# Nanobody substitutions at a helical site on a bacterial NifU family protein

The site on this bacterial NifU family protein posed a problem of mixed chemistry. Its helices presented isoleucine, leucine and methionine side chains alongside acidic and basic ones, so a binder had to cover nonpolar surface while accommodating charges of both signs.

Target sequence: MSIEDEKLFDEVKKVIEREIRPIIEADGGRIMLRKVDSGVVYVSLSGACAGCPGAVMTLRGGVERILKMRIKEVKAVKLA

Starting nanobody (VHH): EVQLVESGGGLVQAGGSLRLSCVASGITLSTAAIAWYRQPPGNERDWVATIYRGGSNYADSVKGRFTVSRDNAKNTLYLQMNSLEPEDTATYYCWDFYNDIWGQGTLVTVSS

Computed backbone of the complex, before any changes:
């Protein structure tokens, strides 16, 4: 993992903890930051609606929206 | 369909207070995750505060001055803004986290 990826990981972790995790956990879900690779953020989602296509699309949309708005280096968010 | 409509913006002097409203339709606000963002003139949108099931969270720049709340009977979210400063001047938007839907915004201008 490059130094750039390590810095981005830390920035993404802060945003997830502060702005995203409280929302997801309040609804019975769980989000984990797995890695950052060349501007692509990998997360896993589990809990209440982890396997539901509608819920996954909504969470990925909202999660990706926040991360890209807050951190310009984020190019995409994918499920790991 | 989900809609969010902001209102309550206007001109206010520094040190003043203003309450913004976000009226939601097509969702149940008591279980929704809705955030306030603001876009200062010529700048990017910045996160202000989020209300979610069982809690709320705030950006450091507004903690202690702004309070987010909801009235579930009216399906309306409020942003109470106190001790306003000129740097709070922006268009304020509400945003639905799960549906990725924005309101059209309401302008707040804080004069010195």
């Amino acid at each position: 993992m490059s130094i750039e990826d390590e810095k981005l990981f830390d920035e993404v972790k802060k945003v997830i903890e502060r702005e995203i995790r409280p929302i997801i956990e309040a609804d019975g879900g769980r989000i984990m930051l797995r890695k950052v690779d060349s501007g692509v953020v990998y997360v896993s989602l589990s809990g209440a609606c982890a396997g539901c296509p509608g819920a996954v699309m909504t969470l990925r949309g909202g999660v990706e929206r926040i991360l890209k708005m807050r951190i310009k280096e984020v190019k995409a968010v994918k499920l790991a | 369909e989900v809609q969010l409509v902001e209102s309550g913006g206007g001109l206010v002097q520094a040190g003043g207070s203003l309450r913004l409203s976000c009226v939601a339709s097509g969702i149940t606000l008591s279980t929704a995750a809705i955030a306030w963002y603001r876009q200062p003139p010529g700048n990017e949108r910045d996160w202000v505060a989020t209300i979610y099931r069982g809690g709320s969270n705030y950006a450091d720049s507004v903690k202690g001055r702004f309070t987010v709340s909801r009235d579930n009977a009216k399906n309306t979210l409020y942003l109470q803004m106190n001790s306003l400063e000129p740097e709070d001047t922006a268009t304020y938007y509400c945003w639905d986290f799960y549906n990725d839907i924005w309101g059209q915004g309401t302008l707040v201008t804080v004069s010195s």

All structures and effects on binding were computed, and none was measured. Residues are numbered sequentially along each chain, not by an antibody scheme. Every substitution was made in the binder, and each mutant was built from and compared with the reference, the best design up to that point.

## R53K and Y58T

In CDR2, Arg53 grazed target Ala26 and Asp27, while the backbone of Tyr58 hydrogen-bonded to target Arg18. With both replaced, the predicted hold on the target was neither clearly tighter nor looser, and the starting design remained the reference. Lys53 kept the positive charge and the marginal contact. Thr58 had no steady partner, but framework Glu44 gained a salt bridge with target Lys72, which may have offset the loss.

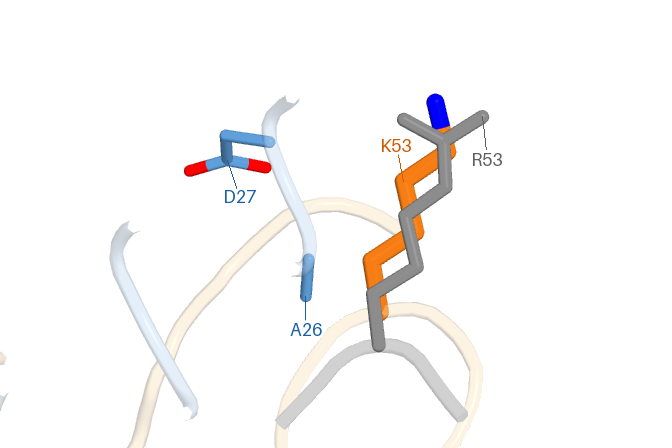
R53K beside target Ala26 and Asp27, with the old side chain in gray, the new one in orange and target residues in blue. Throughout, dashed lines are the polar contacts of just the one model drawn; the text follows the consensus of the predictions, so the two can differ.

## Y98F

Tyr98 in CDR3 lay against target Ile23 and Asp27 and hydrogen-bonded to the latter. On removal of its hydroxyl, predicted binding improved, and the mutant became the reference. Phe98 gave up the hydrogen bond but kept both packing contacts and reached target Leu59. A less polar ring probably suited this partly hydrophobic surface better.

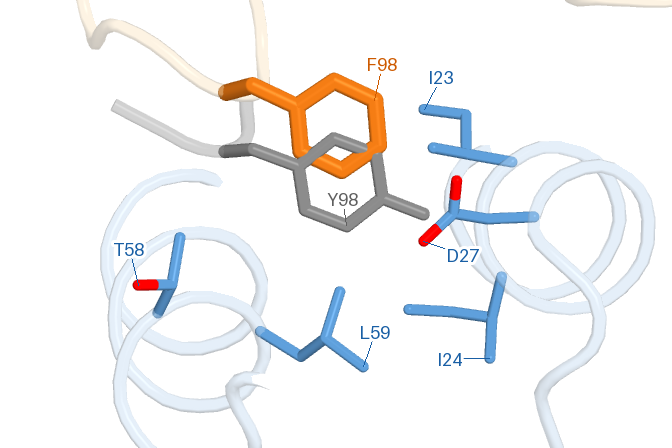
Y98F with target Ile23, Ile24, Asp27, Thr58 and Leu59.

## T50V

Thr50 in CDR2 rested on target Ile23. When it was changed to valine, modelled recognition deteriorated sharply, and the mutant was dropped. No reliable binding mode emerged. Valine is similar in shape to threonine and should suit an isoleucine partner, so the known contacts did not explain the result in this background.

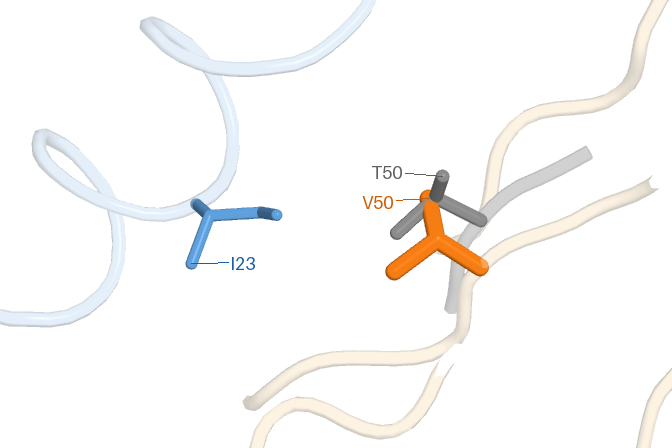
T50V with target Ile23.

## F97L

Phe97 in CDR3 spanned target Ile23, Gly62 and Ile66, touching both helices. F97L left the predicted hold far looser than that of the reference, which was retained. The complex could not be modelled with confidence. Leucine is also hydrophobic, so the ring's size and flat shape probably mattered, particularly where the target's glycine left room for a close approach.

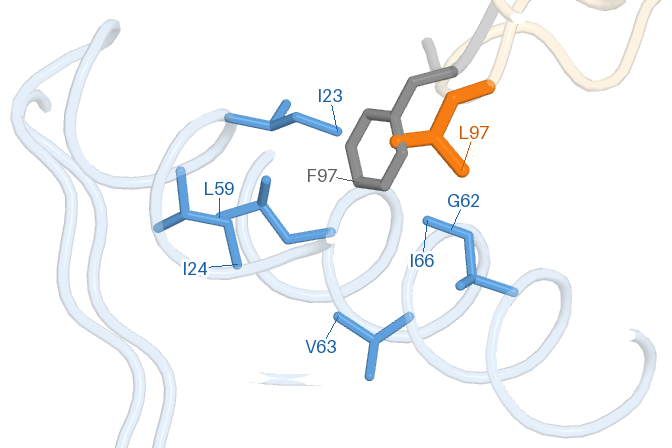
F97L among target Ile23, Leu59, Gly62 and Ile66.

## F97V

The same ring, lying between target Ile23 and Ile66, was next replaced by valine. The computed effect was a looser hold, and Phe97 stayed. Val97 still touched target Gly62 and Ile66 but no longer reached Ile23. Binder Phe98 moved from target Asp27 toward Thr58 and Gly62, and the backbones of both binder residues hydrogen-bonded to target Arg65. The loop apparently rearranged without making up for the missing ring, although this did not explain why valine was tolerated better than leucine.

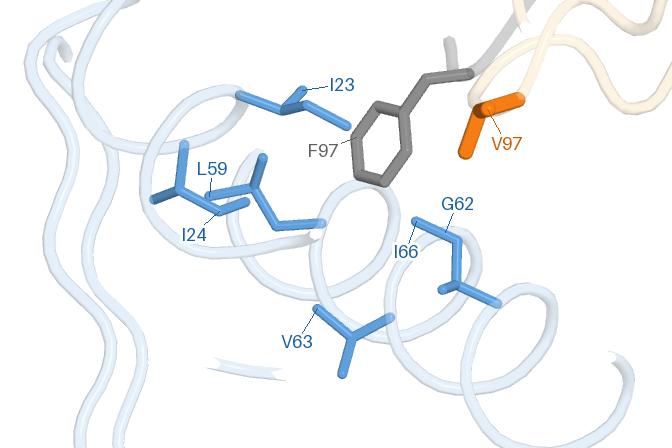
F97V among target Ile23, Gly62, Val63 and Ile66.

## D100N

Asp100 in CDR3 packed against target Arg65 and formed a salt bridge with it. With the neutral amide in its place, predicted binding improved, and D100N was carried forward. Asn100 kept the packing and hydrogen-bonded to the same arginine. The charge pair was apparently dispensable, perhaps because an amide is less costly to desolvate than a carboxylate.

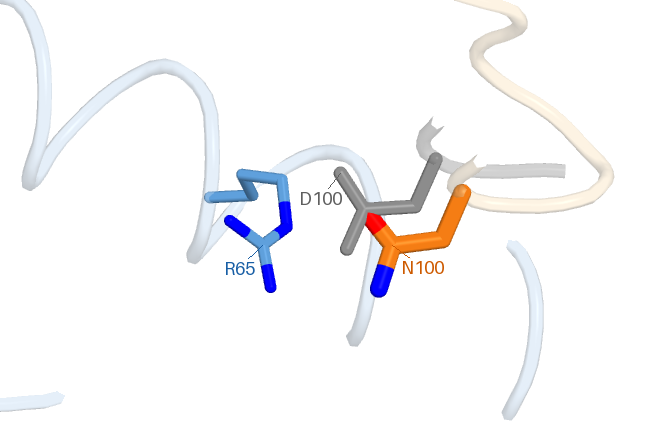
D100N with target Arg65.

## F97Y

This substitution added a hydroxyl to the ring that contacted target Ile23, Gly62 and Ile66. Recognition was predicted to deteriorate, and the reference was unchanged. Tyr97 preserved those contacts, added target Leu59, and hydrogen-bonded to the backbone of target Leu59 and Val63. These bonds may not have repaid the burial of a polar group, though the contacts alone gave no sign of a penalty.

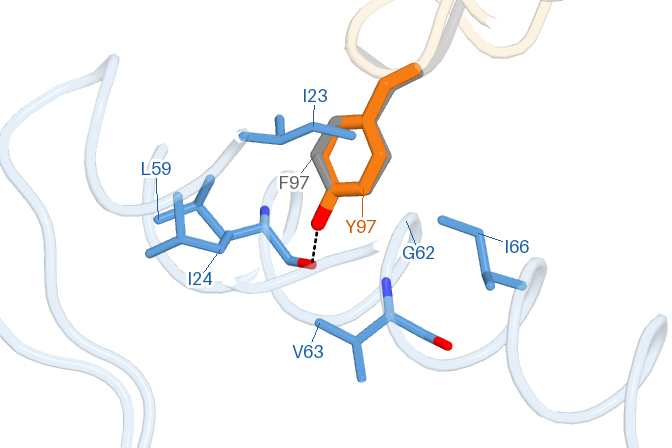
F97Y among target Ile23, Leu59, Gly62, Val63 and Ile66.

## W95V

Trp95 in CDR3 lay against target Arg65 and Ile66. W95V left the modelled hold much looser and was not kept. No dependable pose was obtained. A small branched side chain probably could not replace the broad indole surface, which is well suited to both an isoleucine and the long side chain of an arginine.

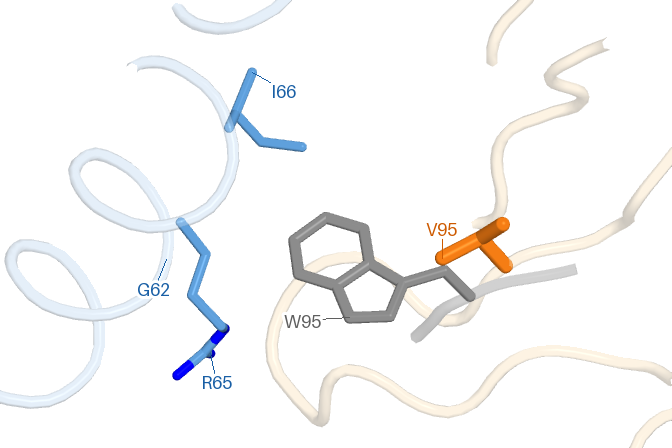
W95V with target Gly62, Arg65 and Ile66.

## G54V

Gly54 in CDR2 had no persistent contact with the target. Changing it to valine gave a looser predicted hold, so glycine was retained. Val54 made no steady contact either, leaving the interface without an explanation. Glycine permits backbone angles that valine disfavors, and the loop may have needed them.

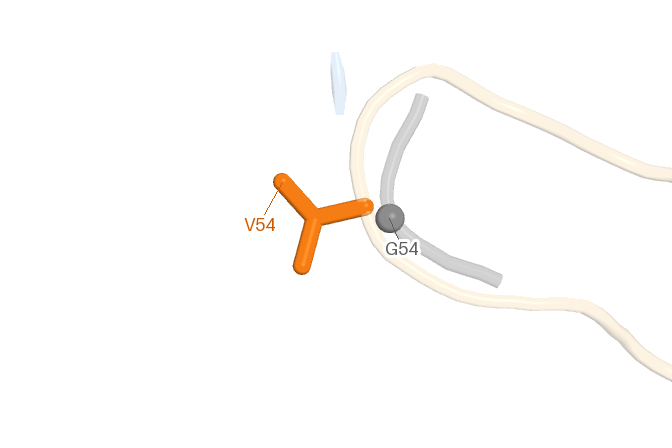
G54V, with no target residue near enough to be drawn.

## T50V and Y52A

In CDR2, Thr50 touched target Ile23, and Tyr52 covered target Pro22, Ile23 and Ala26. With the two substitutions together, predicted binding improved, and this mutant became the reference.

Val50 packed on target Ile23 and Ala26, and Ala52 on target Ala26 and Asp27. The framework also engaged differently: Tyr37 packed against and hydrogen-bonded to target Glu19, and the Arg45 backbone bonded to target Arg70. Binder Ala33, Trp47 and Asn57 lost their contacts with target Ile23, Arg70 and Arg18, respectively. Because T50V alone had been strongly unfavorable, removal of the bulky ring probably allowed a shifted pose in which valine fitted.

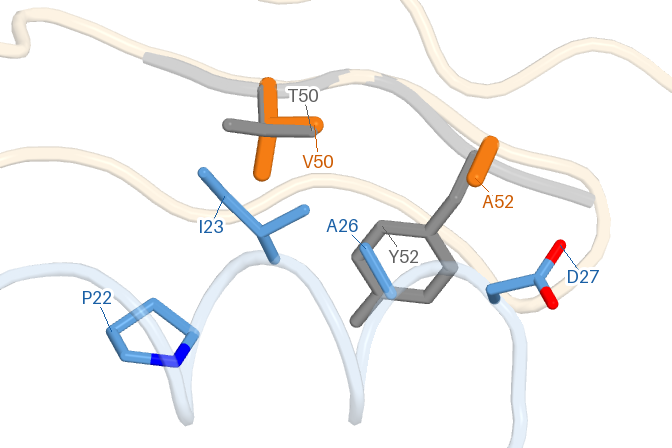
Y52A and T50V with target Pro22, Ile23, Ala26 and Asp27, with the old binder laid onto the new pose.

## A52V

Ala52 now sat against target Ala26 and Asp27. When it was enlarged to valine, computed recognition deteriorated greatly, and the substitution was discarded. Val52 touched the same residues, but binder Tyr37, Trp47 and Val50 lost their packing on target Glu19, Ile23 and Ala26, respectively, while framework Trp102 gained target Met69. Even this modest added bulk seemed to prevent close seating.

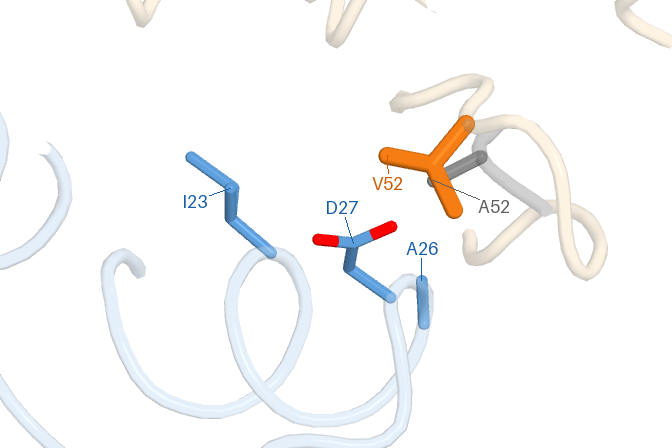
A52V with target Ile23, Ala26 and Asp27.

## A52Y and F98R

Ala52 contacted target Ala26 and Asp27, and Phe98 contacted target Asp27, Thr58 and Leu59. The paired substitutions left the predicted hold far looser, and neither was adopted. The model yielded no trustworthy pose. Tyrosine may have crowded CDR2, and arginine placed a charge where a ring had met leucine, but this mutant could not separate the two effects.

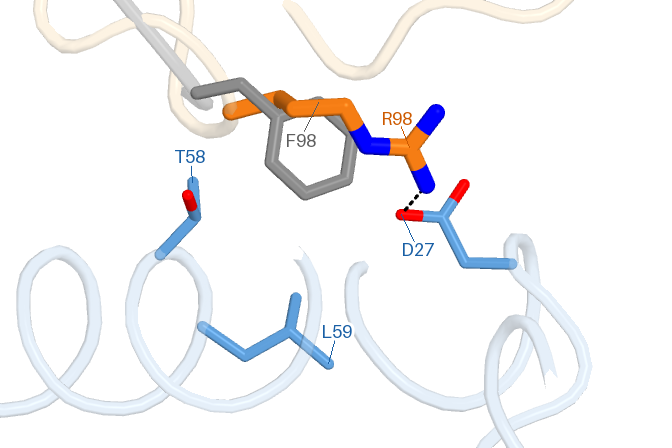
F98R with target Asp27, Thr58 and Leu59.

## G55I

In the reference, Gly55 of CDR2 formed a main-chain hydrogen bond with the backbone of target Ala26. The computed effect of isoleucine here was a looser hold, and the reference stood. Ile55 packed on that alanine, but the backbone bonds from binder positions 54 and 55 disappeared, as did the contact from Val50. A large branched side chain probably disturbed the loop's close approach.

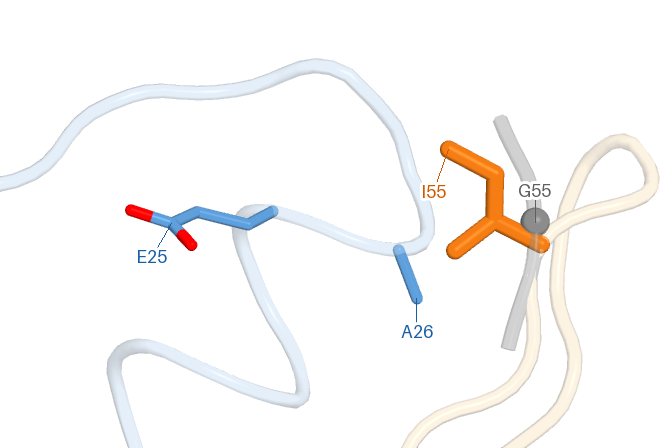
G55I with target Glu25 and Ala26.

## N57T

Asn57 in CDR2 packed on target Pro22 and hydrogen-bonded to its backbone. With threonine, predicted binding suffered, so asparagine was kept. Thr57 preserved the packing but not the bond, and binder Val50 lost touch with target Ala26. The shorter side chain probably could not reach the carbonyl that had helped to position the loop.

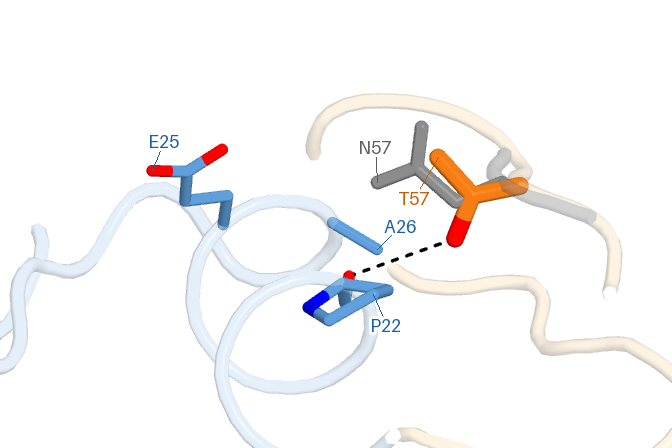
N57T with target Pro22, Glu25 and Ala26.

## R53P and F98E

Arg53 by this stage packed on target Asp27 and formed a salt bridge with it, while Phe98 lay on target Asp27, Thr58 and Leu59. With both replaced, recognition was predicted to deteriorate, and the mutant was set aside. Pro53 only brushed target Ala26 and Asp27. Glu98 kept target Thr58 but lost Leu59 and brought a negative charge close to Asp27, on which binder Ala33 now packed. The lost salt bridge, reduced nonpolar contact and charge repulsion could each have contributed.

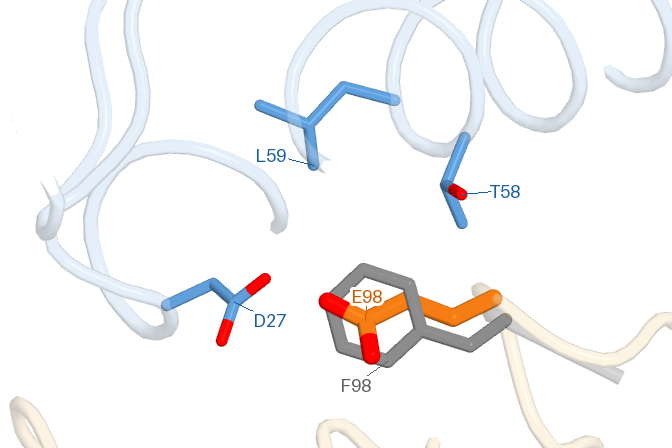
F98E with target Asp27, Thr58 and Leu59.

## G55S and F97Y

Gly55 was bonded to the backbone of target Ala26, and Phe97 sat among target Ile23, Ile24, Leu59, Gly62 and Ile66. Together, the substitutions left the modelled hold about as it was, and the reference did not change. Ser55 made only glancing contact with the alanine. Tyr97 lost target Ile66 but again bonded to the backbone of target Leu59 and Val63. The earlier cost of F97Y was not apparent, and either the shifted pose or the serine might have accounted for that.

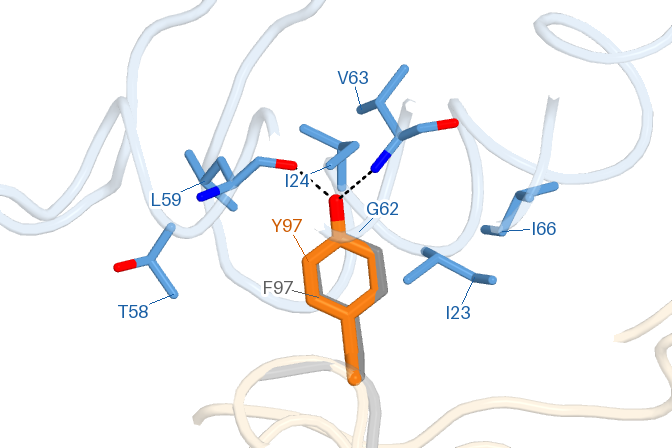
F97Y among target Ile23, Ile24, Leu59, Gly62 and Val63.

## A52Y

Ala52, adjacent to target Ala26 and Asp27, was returned to tyrosine with no other change. The predicted hold became far looser, and alanine was retained. Tyr52 regained target Pro22, Ile23 and Ala26, and the early contacts of binder Ala33 and Asn57 returned. Binder Asp46 formed a salt bridge with target Arg70, but Tyr37, Arg45 and Trp47 lost contacts with target Glu19, Arg70 and Pro22, respectively.

The ring apparently pushed the binder back toward its earlier pose. This showed the importance of Ala52 alongside Val50, and suggested that A52Y could have sufficed to explain the result with F98R.

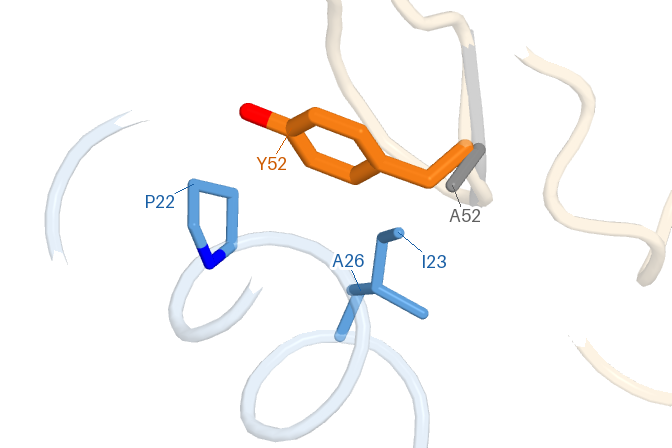
A52Y with target Pro22, Ile23 and Ala26, with the old binder laid onto the new pose.

## F98M

Phe98 packed against target Asp27, Thr58 and Leu59. With methionine in its place, predicted binding was essentially unaffected, and phenylalanine stayed. Met98 lost the aspartate contact but kept the other two, suggesting that nonpolar bulk mattered more here than aromaticity.

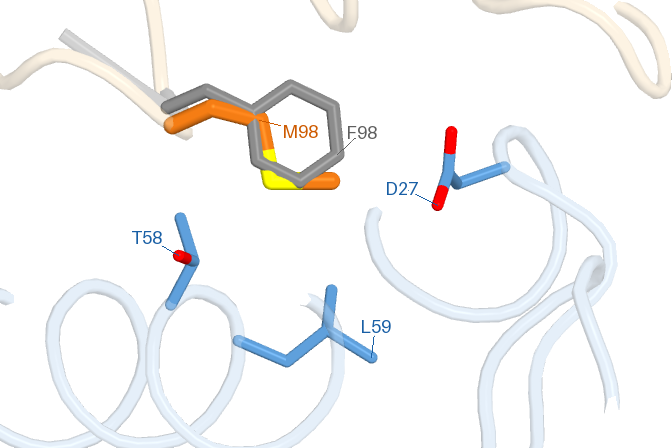
F98M with target Asp27, Thr58 and Leu59.

## The final design and the preferences of the site

The best design carried T50V, Y52A, Y98F and D100N. It was predicted to bind far better than the starting nanobody, with a confidently modelled interface.

Final sequence: EVQLVESGGGLVQAGGSLRLSCVASGITLSTAAIAWYRQPPGNERDWVAVIARGGSNYADSVKGRFTVSRDNAKNTLYLQMNSLEPEDTATYYCWDFFNNIWGQGTLVTVSS

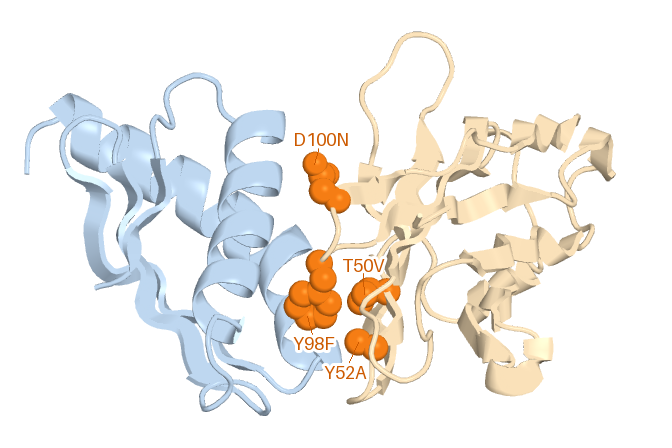
The whole final complex, with the target in pale blue, the binder in pale orange and the side chains that differ from the start as orange spheres.

In CDR3, the predictions favored large hydrophobic side chains: Trp95 against target Ile66, Phe97 between the helices, and phenylalanine or methionine at position 98 against target Thr58 and Leu59. Neutral Asn100 was preferred to aspartate beside target Arg65.

In CDR2, they favored a close fit around target Ile23 and Ala26, with Val50 paired with a small Ala52, and glycines at positions 54 and 55 for backbone hydrogen bonds. Asn57 bonded to target Pro22, and Arg53 paired with target Asp27. The framework completed the interface, with Tyr37 and Trp47 near target Glu19 and Glu44 and Arg45 at target Arg70, although these positions were not varied.

The predictions argued against smaller aliphatic residues at binder positions 95 and 97, added bulk at 52, branched residues at 54 and 55, and threonine at 57. Tyrosine at 97 offered no gain. Charge at 98 also appeared unfavorable, but it was tested only alongside other substitutions.